Researcher: A phenylalanine juts from the first helix of our target, a PRC-barrel domain-containing protein from Actinoplanes.

The target sequence is: MLTQNDIFQLSDATVYDFDGDKIGSVGQVFLDARTGDPEWVTVRTGLFGTKETFVPLQRASVDGDRLTVPVDKATVKDAPRIDADSALTFAEEKELYEYYGSPALAPGATRARLRKHVMTEEQPGSRH

The starting 66-residue minibinder is: QSAYDKFYKGLDEEEKEILQAARDVMEYYQQEFLKNGGESEELAINVNLAFRTLQKVYKILKARNQ

Predicted structure:
Amino acid sequence: MLTQNDIFQLSDATVYDFDGDKIGSVGQVFLDARTGDPEWVTVRTGLFGTKETFVPLQRASVDGDRLTVPVDKATVKDAPRIDADSALTFAEEKELYEYYGSPALAPGATRARLRKHVMTEEQPGSRH
Amino acid sequence: QSAYDKFYKGLDEEEKEILQAARDVMEYYQQEFLKNGGESEELAINVNLAFRTLQKVYKILKARNQ
Repeated sequence: MLTQNDIFQLSDATVYDFDGDKIGSVGQVFLDARTGDPEWVTVRTGLFGTKETFVPLQRASVDGDRLTVPVDKATVKDAPRIDADSALTFAEEKELYEYYGSPALAPGATRARLRKHVMTEEQPGSRH
Repeated sequence: QSAYDKFYKGLDEEEKEILQAARDVMEYYQQEFLKNGGESEELAINVNLAFRTLQKVYKILKARNQ
């Protein structure tokens, strides 16, 4: 799990999925206000780096300038479009967590089971 | 030792003061968020807005000293 000590490395990192596919470069880092630990990054994608997509840092790891995330590139491509230029609201974070929090964090059959579980209504605060 | 430590040692006193000021604002709002029970959306937003400023400070200072 990434902590406050990893924040400096994250700003220069390139993001890869567990299959080693490059997703993009880190744009901004967003903290969990309770812990001060990094919770989300935006990843710049596309030819001109003009699209920023939120990617969860839960179970992510950083080694040098390489950030590896437990979501695949296709999942990131389809993520909710949330404005990275403003603050992330609780409602927006809930939307991201519902998209990523169960189905996107686990590969294969486990991802399918988690996706169905999320659709049965999550309680507030159950997103890490 | 760490990339952060190398970065920090390269800063002059004014740069260290700017960096510390940005960190102080973020830490202030984080402490207020925790005092308020860790449930205030306004304070959570303020933590991340202050952190956005800190990230910009990191970027500027990295560019000037690399």

How do they meet?

Modeller: All structures and binding effects here are computed predictions, not measurements. That ring, target Phe8, touches the binder's first and third helices. The third also runs along target strand residues Val29 and Leu31 to target Phe90, while the second meets the target loop at Ala33 and Arg34. Each step alters the best binder so far, the parent sequence.

Researcher: What does phenylalanine 33 to lysine do?

Modeller: It is predicted to weaken binding greatly. The binder's ring, in helix two, rests against target Ala33 and Arg34; with lysine, no reliable complex emerges. Trading a flat nonpolar surface for a positive charge beside arginine is probably unfavorable.

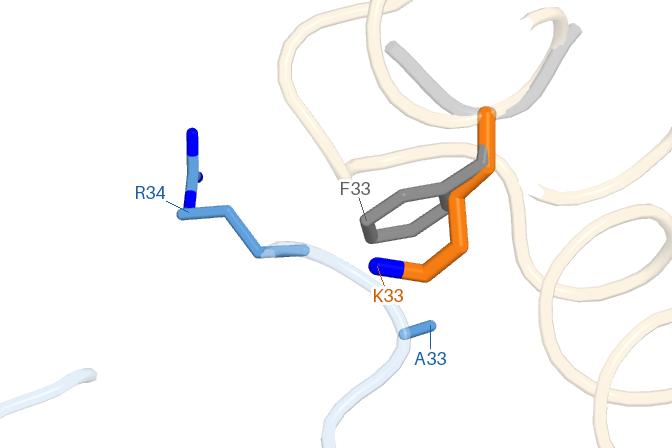
Phenylalanine 33 to lysine, overlaid on the parent pose, with the old side chain gray, the new orange, and target Ala33 and Arg34 blue. Dashes in these pictures mark polar contacts in a single prediction; the text follows the consensus of the predictions, so the two can differ.

Researcher: And glutamate 41 to arginine?

Modeller: That scores far below the parent sequence. Binder Glu41, early in helix three, lies against target Phe90 and hydrogen-bonds to its backbone. Arginine cannot accept such a bond, which may be why the binder's placement becomes uncertain.

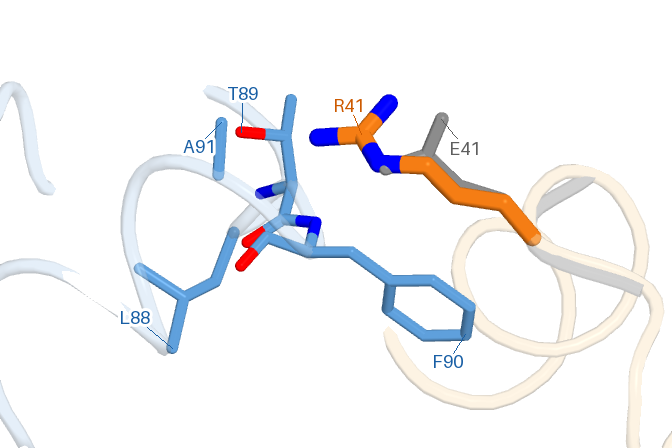
Glutamate 41 to arginine, overlaid on the parent pose near target Thr89 and Phe90.

Researcher: Phenylalanine 51 to asparagine, with glutamine 55 to methionine?

Modeller: A predicted gain, and both swaps enter the parent sequence. These helix-three positions roughly trade jobs. Asn51 gives up the ring's contact with target Ile7 but takes over Gln55's hydrogen bond to the target Val29 backbone, while Met55 covers target Ile7 and Phe8. The binder shifts, its Tyr58 bonding to target Asp12 and its Lys59 to the target Ser11 backbone. An amide plausibly suits the strand edge and methionine the nonpolar patch, though neither earns the credit alone.

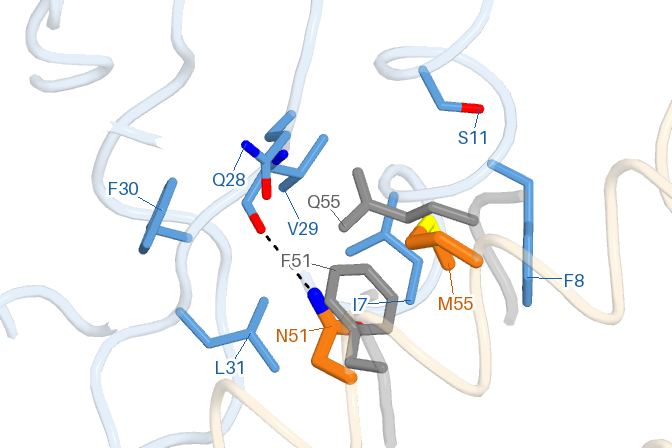
Phenylalanine 51 to asparagine and glutamine 55 to methionine, with target Ile7, Phe8, Val29 and Leu31.

Researcher: What about glutamate 39 to lysine plus leucine 54 to isoleucine?

Modeller: They score level with the parent sequence, which stays. Binder loop position 39 only grazes target Phe90 with either charge. Ile54 loses leucine's contact with target Phe8, but binder Phe7 reaches that ring, perhaps compensating.

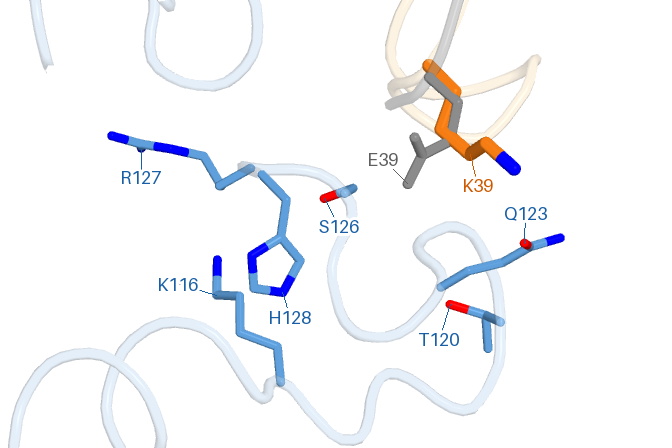
Glutamate 39 to lysine, with target Lys116, Thr120 and Arg127.

Researcher: Glycine 38 to aspartate?

Modeller: The calculation disfavors it. Aspartate lies against target Arg34, which glycine hardly reaches, but binder Leu54 and Met55 leave target Phe8. The binder's loop may need glycine's backbone freedom more than an added contact.

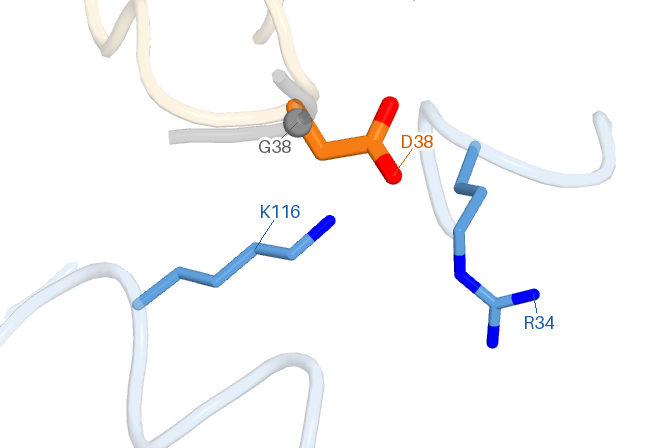
Glycine 38 to aspartate, with target Arg34 and Lys116.

Researcher: How does phenylalanine 33 to tryptophan fare?

Modeller: It is expected to reduce affinity sharply. The fit against target Ala33 and Arg34 gives way to no dependable arrangement. Aromatic character alone seems insufficient; the double ring may be too large.

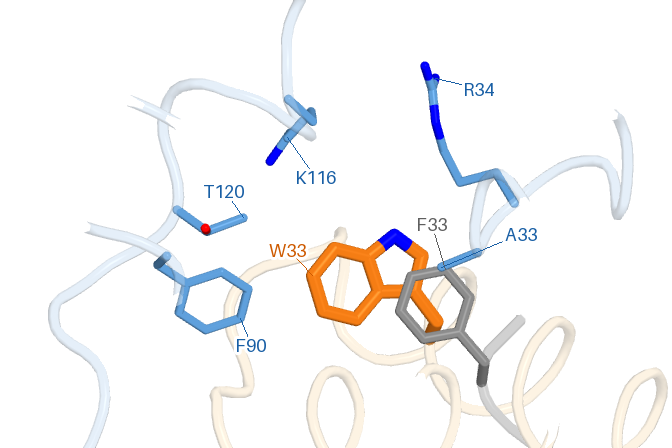
Phenylalanine 33 to tryptophan, with target Ala33, Arg34 and Phe90.

Researcher: And its neighbor, leucine 34 to phenylalanine?

Modeller: A large predicted loss. Either side chain touches target Arg34, but with the ring the binder shifts, its Tyr58 losing the bond to target Asp12 and its Lys59 approaching the like-charged target Arg44. Bulk here may disturb the far end of the interface.

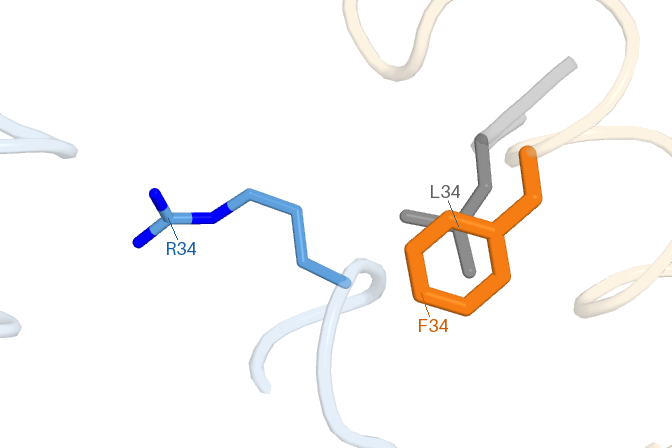
Leucine 34 to phenylalanine, with target Arg34.

Researcher: Glutamate 39 to tryptophan?

Modeller: This step scores far below the parent sequence. Where glutamate skims target Phe90, tryptophan reaches target Thr120. The binder moves, losing packing between its Ala44 and target Phe90, and its Asn48 and target Leu31. The new contact seems to draw it out of position.

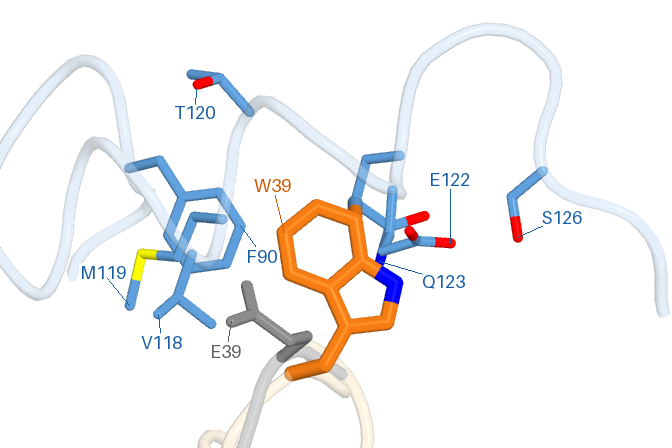
Glutamate 39 to tryptophan, with target Phe90 and Thr120.

Researcher: What happens with glutamine 30 to methionine and glycine 37 to asparagine?

Modeller: The pair is strongly disfavored by the calculation, with no trustworthy placement. Binder Gln30 hydrogen-bonds to the backbone of target Arg34 and Thr35, which methionine cannot mimic. Binder Gly37 has little target contact but may shape its loop, so either swap could be responsible.

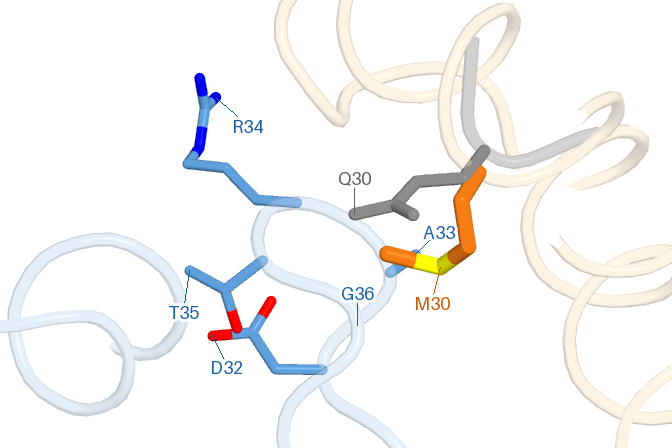
Glutamine 30 to methionine, overlaid on the parent pose near target Arg34 and Thr35.

Researcher: Alanine 44 to methionine?

Modeller: It is predicted to weaken binding. In helix three, alanine touches target Phe90, while methionine also reaches target Ala33 and Thr89. Yet binder Leu54 and Met55 leave target Phe8, so a small residue may let the helix sit better.

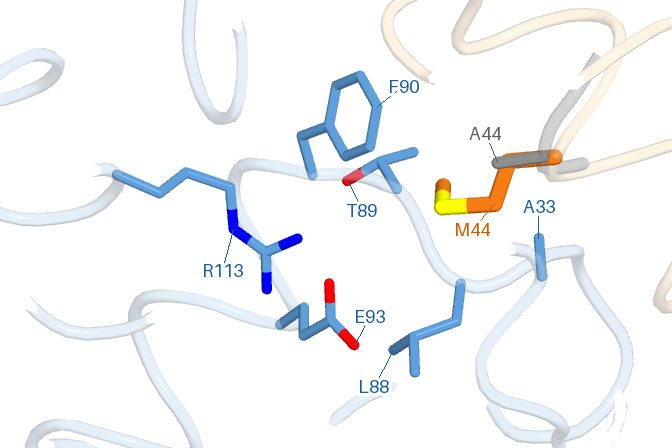
Alanine 44 to methionine, with target Ala33, Thr89 and Phe90.

Researcher: Methionine 55 back to glutamine, alongside tyrosine 58 to phenylalanine?

Modeller: A predicted loss. Gln55 regains the target Val29 backbone but gives up target Ile7 and Phe8. Phe58 touches both, yet lacks the hydroxyl that bonds to target Asp12. Binder Lys59 also leaves target Ser11. The swaps' effects cannot be separated.

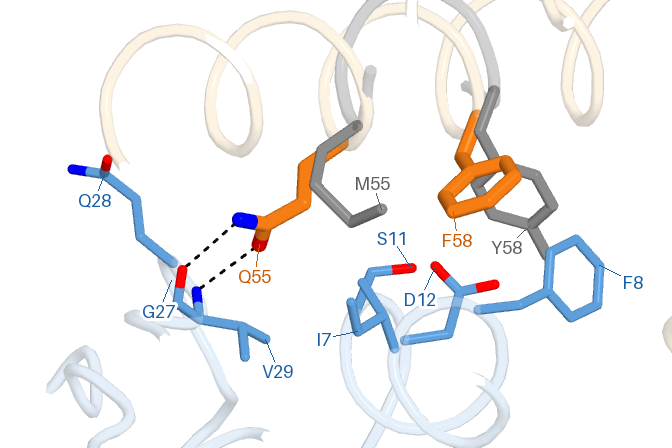
Methionine 55 to glutamine and tyrosine 58 to phenylalanine, with target Ile7, Phe8, Asp12 and Val29.

Researcher: And alanine 44 to glutamate with tyrosine 58 to valine?

Modeller: Together they are expected to reduce affinity greatly. Glu44 loses alanine's contact with target Phe90, and binder Glu41 lets go of it too, perhaps through repulsion between the glutamates. Val58 keeps target Phe8 but cannot bond to target Asp12, so both ends suffer.

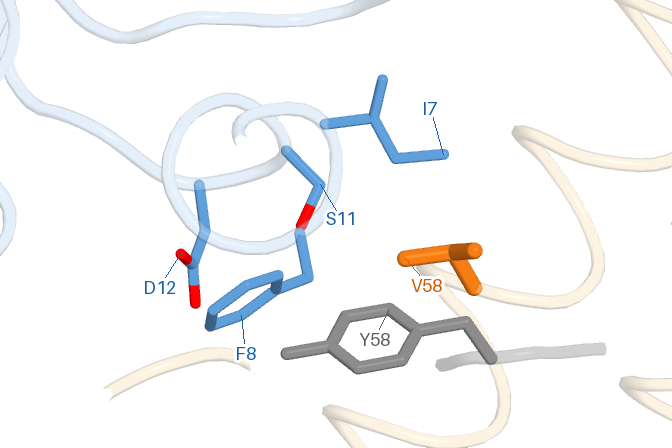
Tyrosine 58 to valine, with target Phe8 and Asp12.

Researcher: Asparagine 51 to tyrosine, with tyrosine 58 to phenylalanine?

Modeller: The calculation heavily disfavors them. Tyr51 lies across target Ile7, Val29 and Leu31, bonding to the Ile7 backbone instead of Val29's. Phe58 lacks the bond to target Asp12, and binder Lys59 leaves target Ser11. Extra packing apparently fails to repay those polar contacts.

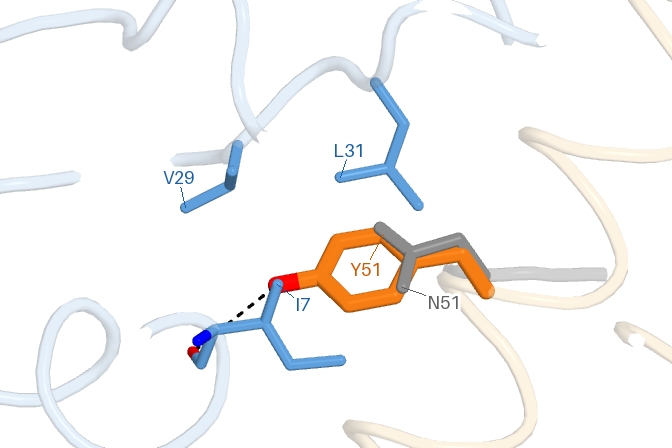
Asparagine 51 to tyrosine, with target Ile7, Val29 and Leu31.

Researcher: What about serine 40 to tyrosine?

Modeller: It scores below the parent sequence. This binder loop serine merely brushes target Phe90, and tyrosine finds no lasting partner. The contacts do not explain the result.

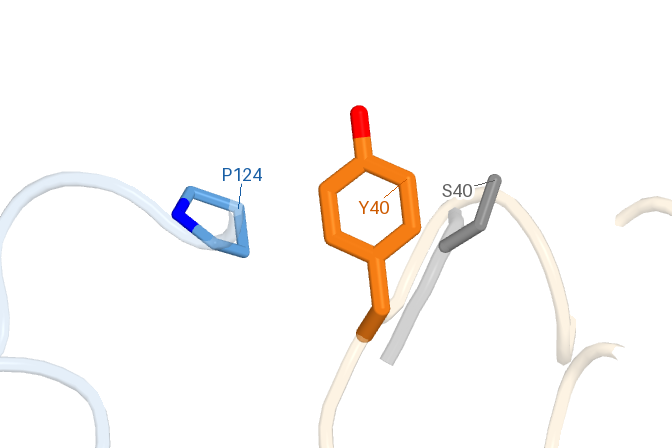
Serine 40 to tyrosine, with target Pro124.

Researcher: Glutamine 30 to arginine?

Modeller: This swap is predicted to strengthen binding and joins the parent sequence. Arginine keeps glutamine's hydrogen bond to the target Arg34 backbone, drops the one to target Thr35, and lies against target Ala33 and Thr35. A long side chain with a donor tip probably suits this loop by packing and bonding at once.

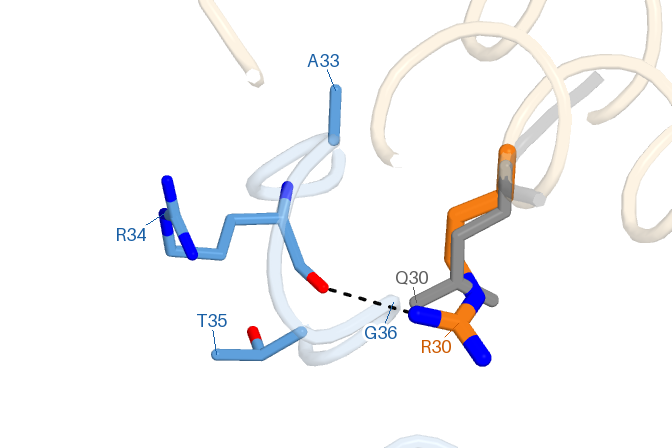
Glutamine 30 to arginine, with target Ala33, Arg34 and Thr35.

Researcher: And lysine 59 to methionine?

Modeller: That is expected to reduce affinity. Binder Lys59, late in helix three, bonds to the target Ser11 backbone and forms a salt bridge with target Asp12. Methionine does neither and scarcely reaches Ser11, suggesting the charged tip matters.

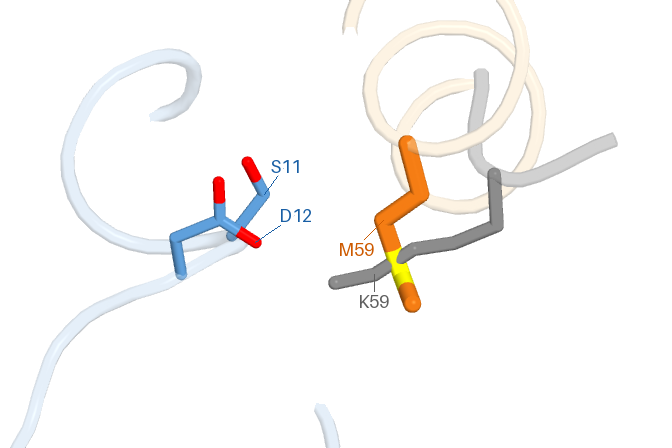
Lysine 59 to methionine, with target Ser11 and Asp12.

Researcher: The binder's own aspartate 12 to asparagine, with tyrosine 58 to phenylalanine?

Modeller: A predicted loss. Binder position 12, in a loop, has no consistent target contact either way. Phe58 touches target Ile7 and Phe8 but forfeits target Asp12. The missing hydroxyl is the likelier cause, though this step does not isolate it.

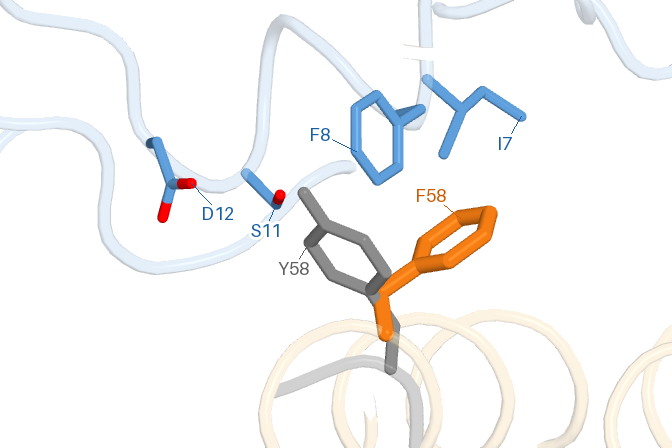
Tyrosine 58 to phenylalanine, with target Ile7, Phe8 and Asp12.

Researcher: Phenylalanine 33 to leucine plus lysine 62 to tyrosine?

Modeller: They score far below the parent sequence, without a convincing complex. The swaps remove the ring against target Ala33 and Arg34 and the charge paired with target Asp12. Earlier results at binder position 33 cast suspicion on leucine, but tyrosine may contribute.

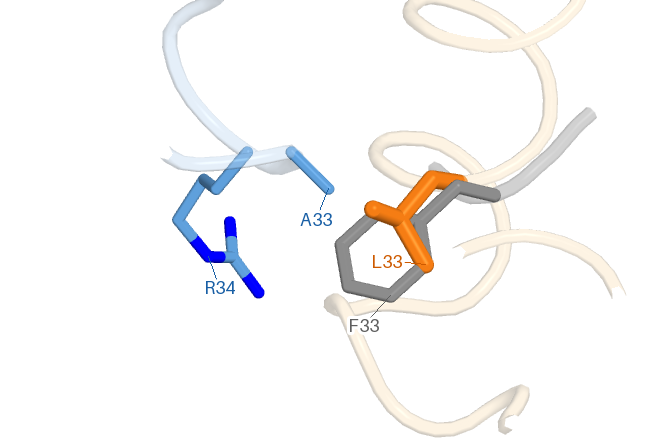
Phenylalanine 33 to leucine, overlaid on the parent pose near target Ala33 and Arg34.

Researcher: How about methionine 26 to tryptophan with methionine 55 to leucine?

Modeller: They are predicted to weaken binding severely. Trp26, in helix two, keeps target Leu31 and adds target Gln4 and Gly36. Leu55 keeps target Ile7 and Phe8 and adds target Ser11 and Val29. However, binder Arg23 leaves target Phe8, and binder Arg30 leaves target Ala33. The added contacts may reflect crowding more than fit.

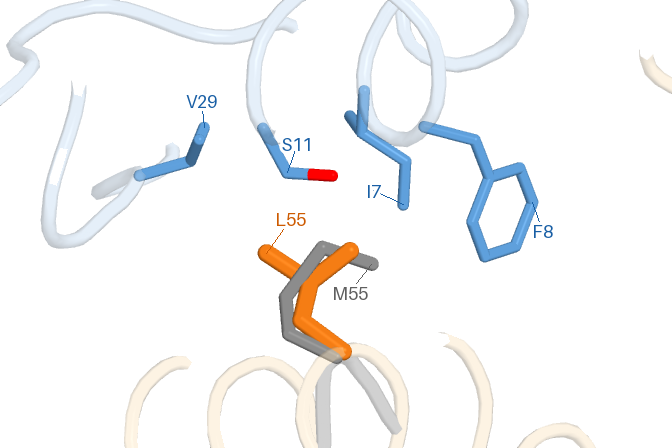
Methionine 55 to leucine, with target Ile7, Phe8, Ser11 and Val29.

Researcher: Which design comes out best overall?

Modeller: The one carrying Arg30, Asn51 and Met55, which scores above the start and has a confidently predicted interface.

Its sequence is: QSAYDKFYKGLDEEEKEILQAARDVMEYYRQEFLKNGGESEELAINVNLANRTLMKVYKILKARNQ

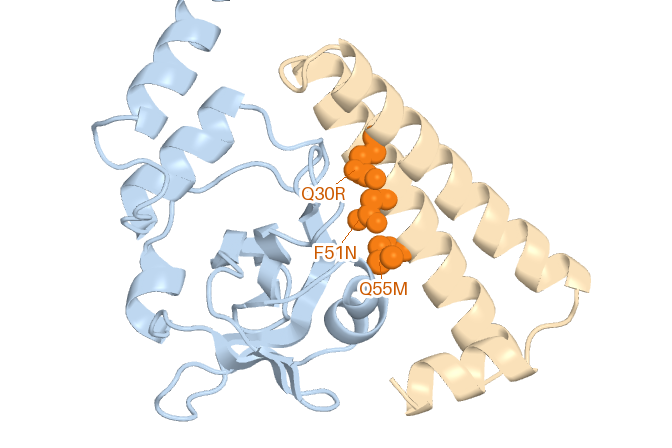
The final complex, with the target pale blue, the binder pale orange, and side chains differing from the start as orange spheres.

Researcher: So what does this target want from a binder?

Modeller: The predictions favor nonpolar cover for target Phe8, from binder Leu54, Met55 and Tyr58. Beside it, they favor polar partners for target Ser11 and Asp12: the binder's Tyr58 hydroxyl and the positive Lys59 and Lys62. Exposed target backbone takes hydrogen bonds, from binder Asn48 and Asn51 along the strand, Arg30 and Arg52 at the loops, and Glu41 at target Phe90. Against target Ala33 and Arg34, the preference is a phenylalanine-sized ring at binder position 33, with leucine at 34.

In the binder, the predictions argue against reversing the charge at 41, removing it at 59, enlarging Ala44, or putting aspartate at 38 or large aromatics at 39 and 40. They favor side chains that fit while preserving hydrogen bonds over ones that simply touch more of the target.